Fitting a nanobody to a helical face of an aryl-sulfate sulfotransferase

How can a binder cover exposed hydrocarbon without stranding the charges beside it? That is the problem posed by a largely helical site on this Acetobacteraceae protein, annotated as an aryl-sulfate sulfotransferase, where phenylalanines and leucines lie among glutamates and an arginine. Burying greasy side chains is generally favorable, but a buried charge needs a partner to replace its water.

Target sequence: MPFSKKKGGNASHLQKRSLSISGHATSIALEKEFWDILESAAQRKKIALSKFISNIDSHQREGRPLTSTLRLKALEEAFLSANKHTSLGKYES

Starting nanobody: QVQLQESGGGLVQAGGSLRLSCAASGNISSLFAMGWYRQAPGKEREFVAAIYYGGEAVYADSVKGRFTISRDNAKNTVYLQMNSLKPEDTAVYYCASNMLRYWGQGTQVTVSS

Backbone model:
Amino acid sequence: MPFSKKKGGNASHLQKRSLSISGHATSIALEKEFWDILESAAQRKKIALSKFISNIDSHQREGRPLTSTLRLKALEEAFLSANKHTSLGKYES
Amino acid sequence: QVQLQESGGGLVQAGGSLRLSCAASGNISSLFAMGWYRQAPGKEREFVAAIYYGGEAVYADSVKGRFTISRDNAKNTVYLQMNSLKPEDTAVYYCASNMLRYWGQGTQVTVSS
Repeated sequence: MPFSKKKGGNASHLQKRSLSISGHATSIALEKEFWDILESAAQRKKIALSKFISNIDSHQREGRPLTSTLRLKALEEAFLSANKHTSLGKYES
Repeated sequence: QVQLQESGGGLVQAGGSLRLSCAASGNISSLFAMGWYRQAPGKEREFVAAIYYGGEAVYADSVKGRFTISRDNAKNTVYLQMNSLKPEDTAVYYCASNMLRYWGQGTQVTVSS
């Protein structure tokens, strides 16, 4: 299966979290890897994850689902941030 | 462990096009995202584009509208279609995956004016 650790896609990896987003309790389901990336990004900005996501939600383009916007943000963070801190792929697994 | 192999680099005139390929092999079930970076001589490596296995893609501002990243799940391959090439696109292009854990060897792209 290309790009996946699991057969049949990523649905079995989805983790649901309830977060207060712009004053409303919101349930969001994302892959664990995306949660990890978003948490790391929030930590670098020294703000809580719920605040980080609220900022994204309040500034996103109309009509795009929050989960899709969060995946795009996570891709940006993973590929931009890790590049600055990595000597060509030397990670601990 | 994953192996990434780039191909499709070469010499092209400004305004031209190239398509790069990155084929993944090995423990590919662990991949969820792949992307491209590039490095010109004397410069820091910079992000070009990345794609999530579900199809979402992101691009550096310098390539938006000119480059398109895509994937072929059956071939475990990601492509970078590069149109309207400029001399500043000259670099070694590297394929990367999974939080930059795996890297290819790089393929040279040279754009002459």

Residues are numbered sequentially along each chain, without an antibody numbering scheme. Nothing here is measured: the structures are computed, and each effect comes from comparing predicted interfaces. Every variant is built on the best design so far, the incumbent, and judged against it. All swaps are in the binder.

What happens with L31F, Y52R and L100V? In CDR1, L31 rests on target F3 and shares a backbone hydrogen bond with S4. In CDR2, Y52 hydrogen-bonds to target E31 and R71 and lies against F34, R71 and L75, while L100 in CDR3 meets target F79 and A82. The combination is predicted to be deleterious. No reliable placement emerges, so new contacts are unknown, though an arginine near target R71 could be repelled.

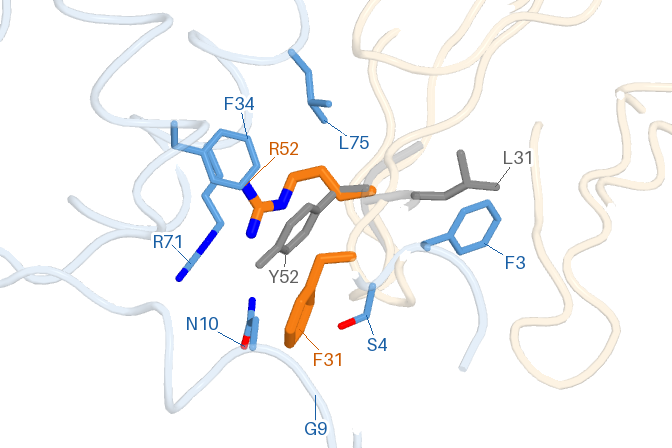
Y52R and L31F overlaid on the earlier pose near target F3, R71 and L75, with old side chains gray, new ones orange and target residues blue. Each close-up shows one of several predicted models, with close polar atoms joined by dashes; some don't hold up in repeat predictions, and the text doesn't count them.

Does S30W with F32Y and Y52M help? In CDR1, S30 grazes target S4 and F32 touches E33; Y52 has the contacts just described. This variant is also predicted to be deleterious, and its position is uncertain. Methionine cannot reproduce tyrosine's hydroxyl bonds, but the added CDR1 bulk could equally be responsible.

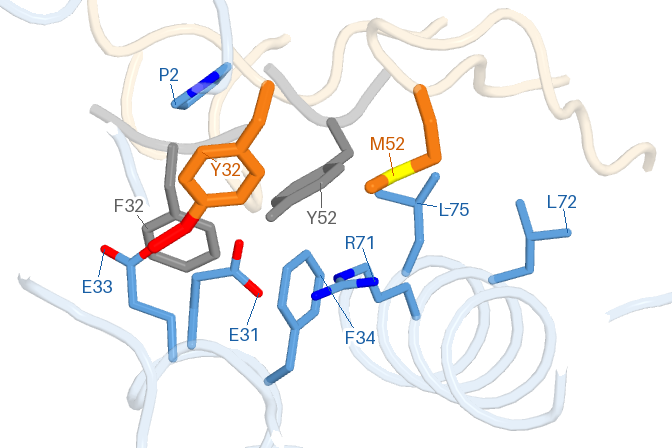
Y52M and F32Y near target E31, E33, F34 and R71.

What about M34T and N98F? M34 in CDR1 touches target F3, and N98 in CDR3 has no consistent partner. The predicted effect is strongly beneficial, and this variant becomes the incumbent. F98 reaches target E33, I37 and A78, while T34 brushes F79. Binder F32 and Y53 gain contact with target E31, and L100 with T86, although Y52 loses its bond to E31. A ring covering nonpolar helix surface is a plausible explanation, but neither swap is tested alone.

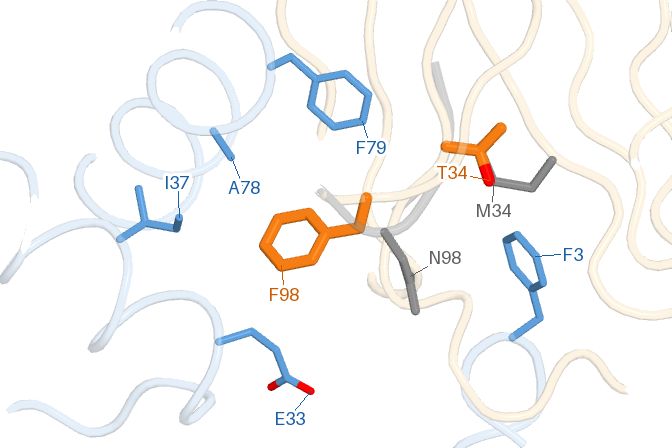
N98F and M34T with target F3, E33, I37, A78 and F79.

How does CDR2 respond to Y52S and E56D? Y52 lies against target F34, R71 and L75, and E56 hydrogen-bonds to target S68 and touches L72. The pair is predicted to be strongly deleterious, with no dependable pose. Shortening both side chains may leave this version of the loop poorly fitted to the target.

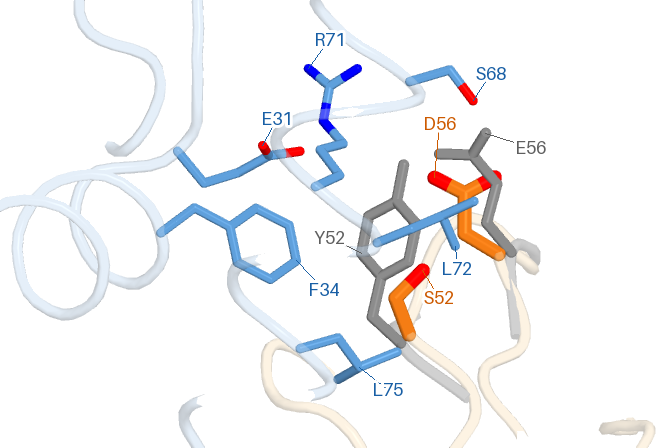
E56D and Y52S overlaid on the earlier pose beside target F34, S68, R71 and L75.

What follows from L31F and V58A? L31 now has no regular partner, whereas V58 in CDR2 sits against target L72, L75 and E76. The prediction is deleterious. F31 finds nothing to touch, and A58 keeps L75 and E76 but loses L72. Valine's extra methyl groups probably help it span the target's leucines.

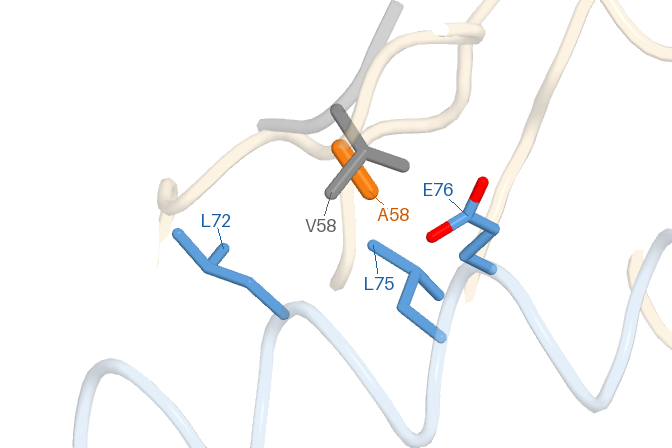
V58A beside target L72, L75 and E76.

How do Y53I, E56S and L100S fare? Y53 in CDR2 hydrogen-bonds to target E31, E56 engages S68 and L72, and L100 touches A82 and T86. Together they are predicted to be strongly deleterious. The binder moves, I53 and S100 have no stable contacts, and S56 only skims target L72 and L75. Giving up hydrogen bonds and packing with so little in return may explain the decline.

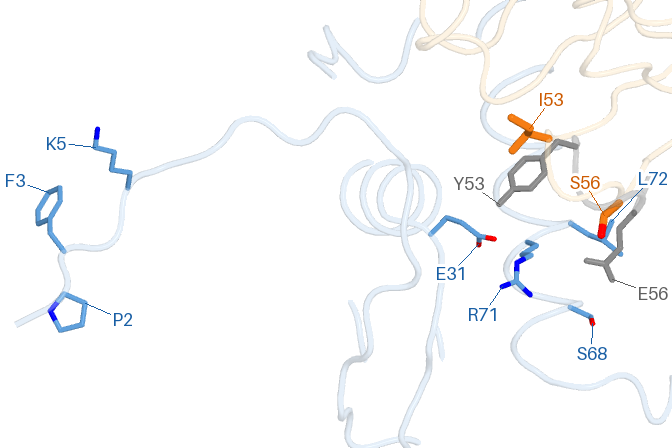
Y53I and E56S near target E31, S68, R71 and L72.

What if CDR1 takes S30L, L31A and G35V? Neither S30 nor L31 has a lasting contact, and G35 lightly meets target F79. A strongly deleterious effect is predicted, and the binder cannot be placed with confidence. Valine may crowd F79 or disturb the nanobody's fold where glycine takes little room.

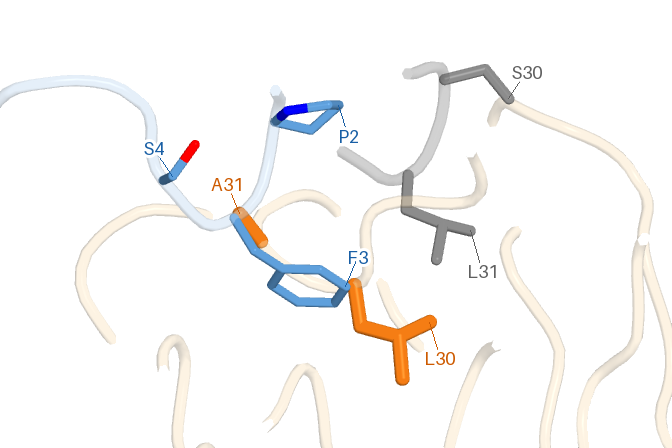
L31A and S30L overlaid on the earlier pose near target P2, F3 and S4.

Is S29K with Y52I and S97T an improvement? S29 in CDR1 has no fixed partner, Y52 covers target F34, R71 and L75, and S97 in CDR3 grazes F79. This set too is predicted to be strongly deleterious. Without a trustworthy pose the cause is unclear, although isoleucine and threonine both branch near the backbone and may fit awkwardly here.

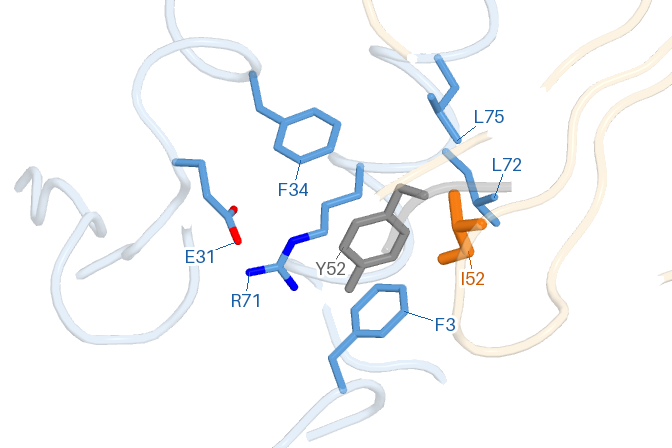
Y52I near target F34, R71 and L75.

What do L31W, A96S and L100I do? L31 makes no persistent contact, A96 in CDR3 brushes target F79, and L100 meets A82 and T86. The computed effect is strongly deleterious. In an altered pose, W31 and I100 lack partners, S96 still brushes F79, and binder R101 picks up target L88. The added tryptophan apparently buys no packing, but the contacts do not explain so large a drop.

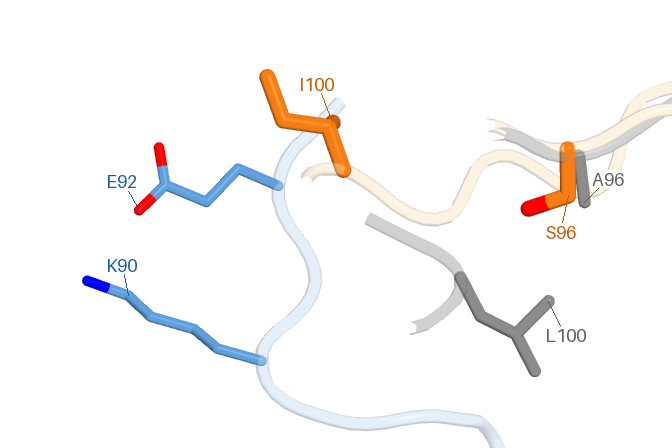
L100I and A96S, with the old binder overlaid on the new pose, near target K90 and E92.

What happens when Y52S, Y53R and E56D come together? Y52 contacts target F34, R71 and L75, Y53 bonds to E31, and E56 engages S68 and L72. The trio is predicted to be beneficial and becomes the incumbent. The binder settles differently, with S52 against target L75 and D56 against R71, a suitable neighbor for an acid. Binder F32 lets go of target E31, and F98 of E33.

Y52S and E56D fared very poorly on the same incumbent, so Y53R makes the difference in this setting. Yet R53 has no consistent contact. It may act through loop shape or overall charge, which these contacts cannot establish.

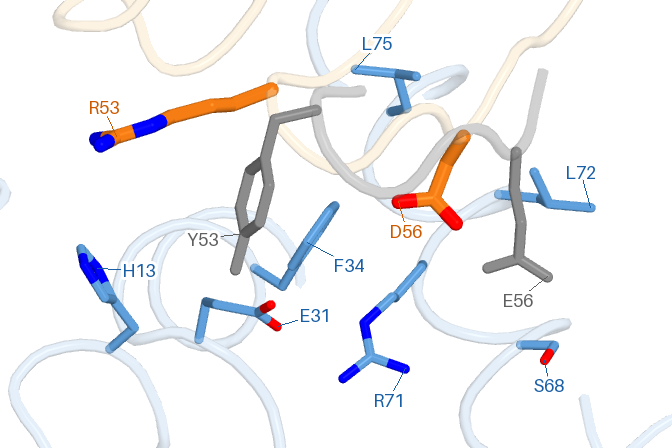
E56D and Y53R near target E31, S68, R71 and L72.

How does CDR3 take S97L, M99T and L100T? S97 skims target F79, M99 now has no regular partner, and L100 touches A82. The variant is predicted to be strongly deleterious. As the binder reorients, L97 still only skims F79, T99 remains unengaged and T100 grazes target K84. Binder F98 gains target F79 and W103 gains T86, while A50 loses L75. A bulkier residue at 97 might distort the loop, but the contacts give no clear answer.

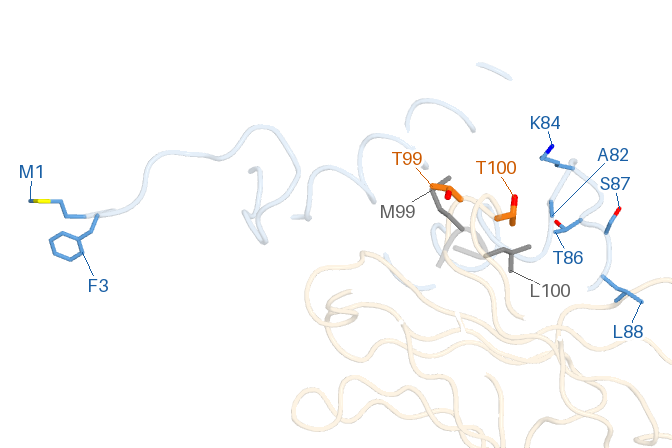
L100T and M99T near target A82, K84 and T86.

What is the effect of Y59F and F98L? Y59 in CDR2 lightly touches target E76, and F98 lies on I37 and A78. The pair is predicted to be neutral, so the incumbent stays. The pose changes, F59 is unengaged, and L98 meets target I37 and F79. Binder F32 regains target E31 as A50 loses L75. Leucine seems able to supply the nonpolar surface at 98 in this context.

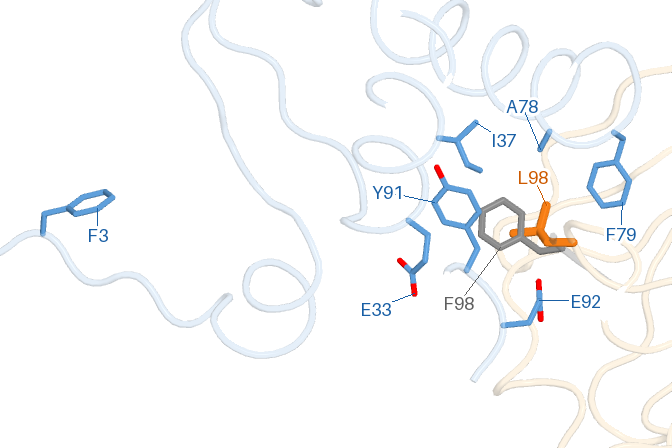
F98L with target I37, A78 and F79.

What comes of V58K and A96Y? V58 spans target L72, L75 and E76, and A96 is in slight contact with F79. These swaps are predicted to be strongly deleterious, and no credible pose results. Lysine could in principle pair with E76, but it also brings charge to the leucines, and tyrosine may be too large beside F79.

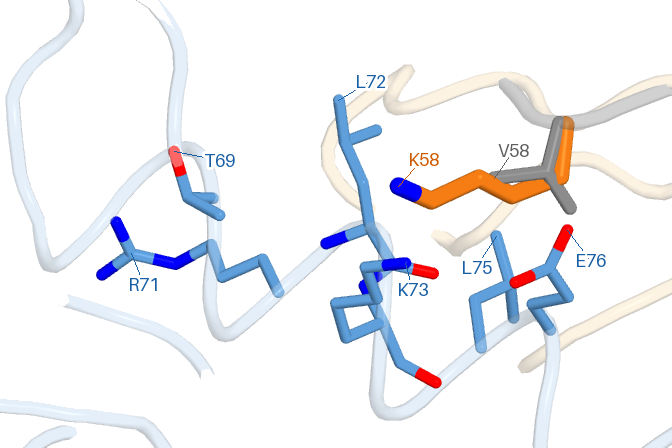
V58K overlaid on the earlier pose beside target L72, L75 and E76.

And F32S, R53N and V58E? F32 rests against target E33 and F34, R53 has no steady partner, and V58 retains its place by L72, L75 and E76. The prediction is strongly deleterious, with the binder's position unresolved. Serine removes a contacting ring, glutamate could repel target E76, and the arginine that helped earlier is gone. Any of these might contribute.

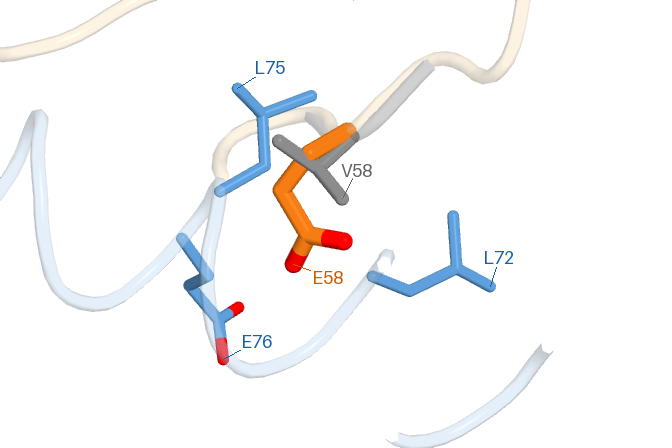
V58E overlaid on the earlier pose near target L72, L75 and E76.

What about A50G, M99T and L100G? A50 in CDR2 touches target L75 and F79, M99 is unengaged, and L100 meets A82. The combination is predicted to be beneficial and takes over as the incumbent. In the adjusted pose, G50 brushes target F79, T99 brushes A82, and G100 lies lightly by A82 and T86. Binder F98 adds target F79, while framework F47 loses L80. Smaller residues may let the loops settle around the helix. M99T also appeared in a much poorer variant, so it is no guarantee of a gain.

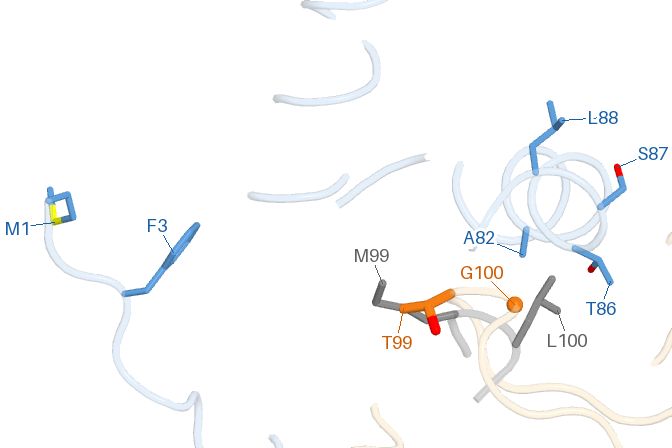
L100G and M99T near target A82, T86 and L88.

How do A33V, T34F and F98L compare? A33 in CDR1 sits against target F79, T34 grazes it, and F98 covers I37, A78 and F79. A strongly deleterious outcome is predicted. The binder is displaced: V33 meets target L75 instead, binder F34 only grazes F79, and L98 trades I37 for A82. Since F98L was tolerated in an earlier background, crowding from the larger CDR1 residues is a reasonable suspicion.

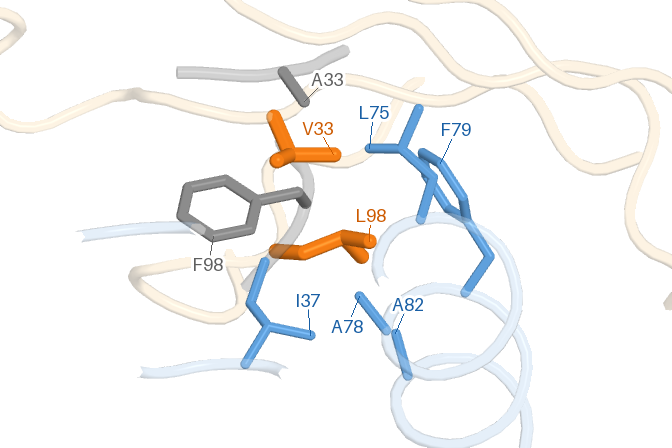
F98L and A33V with target I37, L75, F79 and A82.

The best design overall carries M34T, A50G, Y52S, Y53R, E56D, N98F, M99T and L100G. It is predicted to be far better than the start, and its interface is modelled with confidence.

Final nanobody: QVQLQESGGGLVQAGGSLRLSCAASGNISSLFATGWYRQAPGKEREFVAGISRGGDAVYADSVKGRFTISRDNAKNTVYLQMNSLKPEDTAVYYCASFTGRYWGQGTQVTVSS

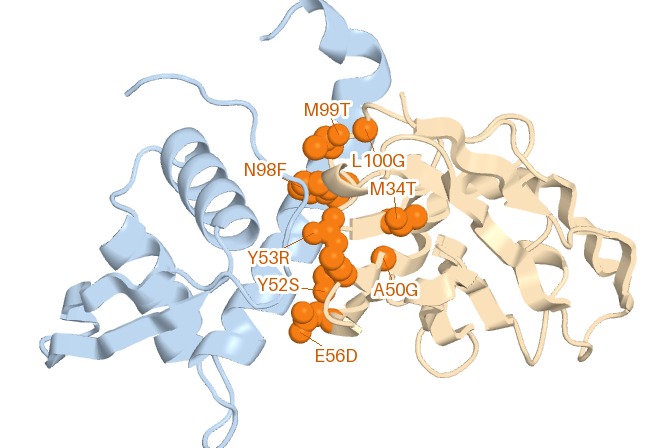
The final complex, with the target pale blue, the binder pale orange and side chains that differ from the start as orange spheres.

The predictions favor a binder that surrounds target F79 with a small A33 and the aromatic Y37, F47 and F98. Position 98 suits a sizeable hydrophobic side chain reaching target I37, and 58 a compact, nonpolar valine across target L72, L75 and E76. Binder F32 covers target E33 and F34. The framework supplies polar anchors, though these were never varied: Y37 hydrogen-bonds to the backbone of target F79, and R45 to N83, while R45 and W103 flank T86.

In CDR2, the predictions favor S52 by target L75 and D56 by R71 when R53 accompanies them, and small residues at 50, 99 and 100 do well as a set. They argue against shrinking or charging position 58, and against extra bulk at 33, 35, 96 and 97 near target F79. Because these swaps came in groups, each warning is provisional and may depend on the neighboring residues.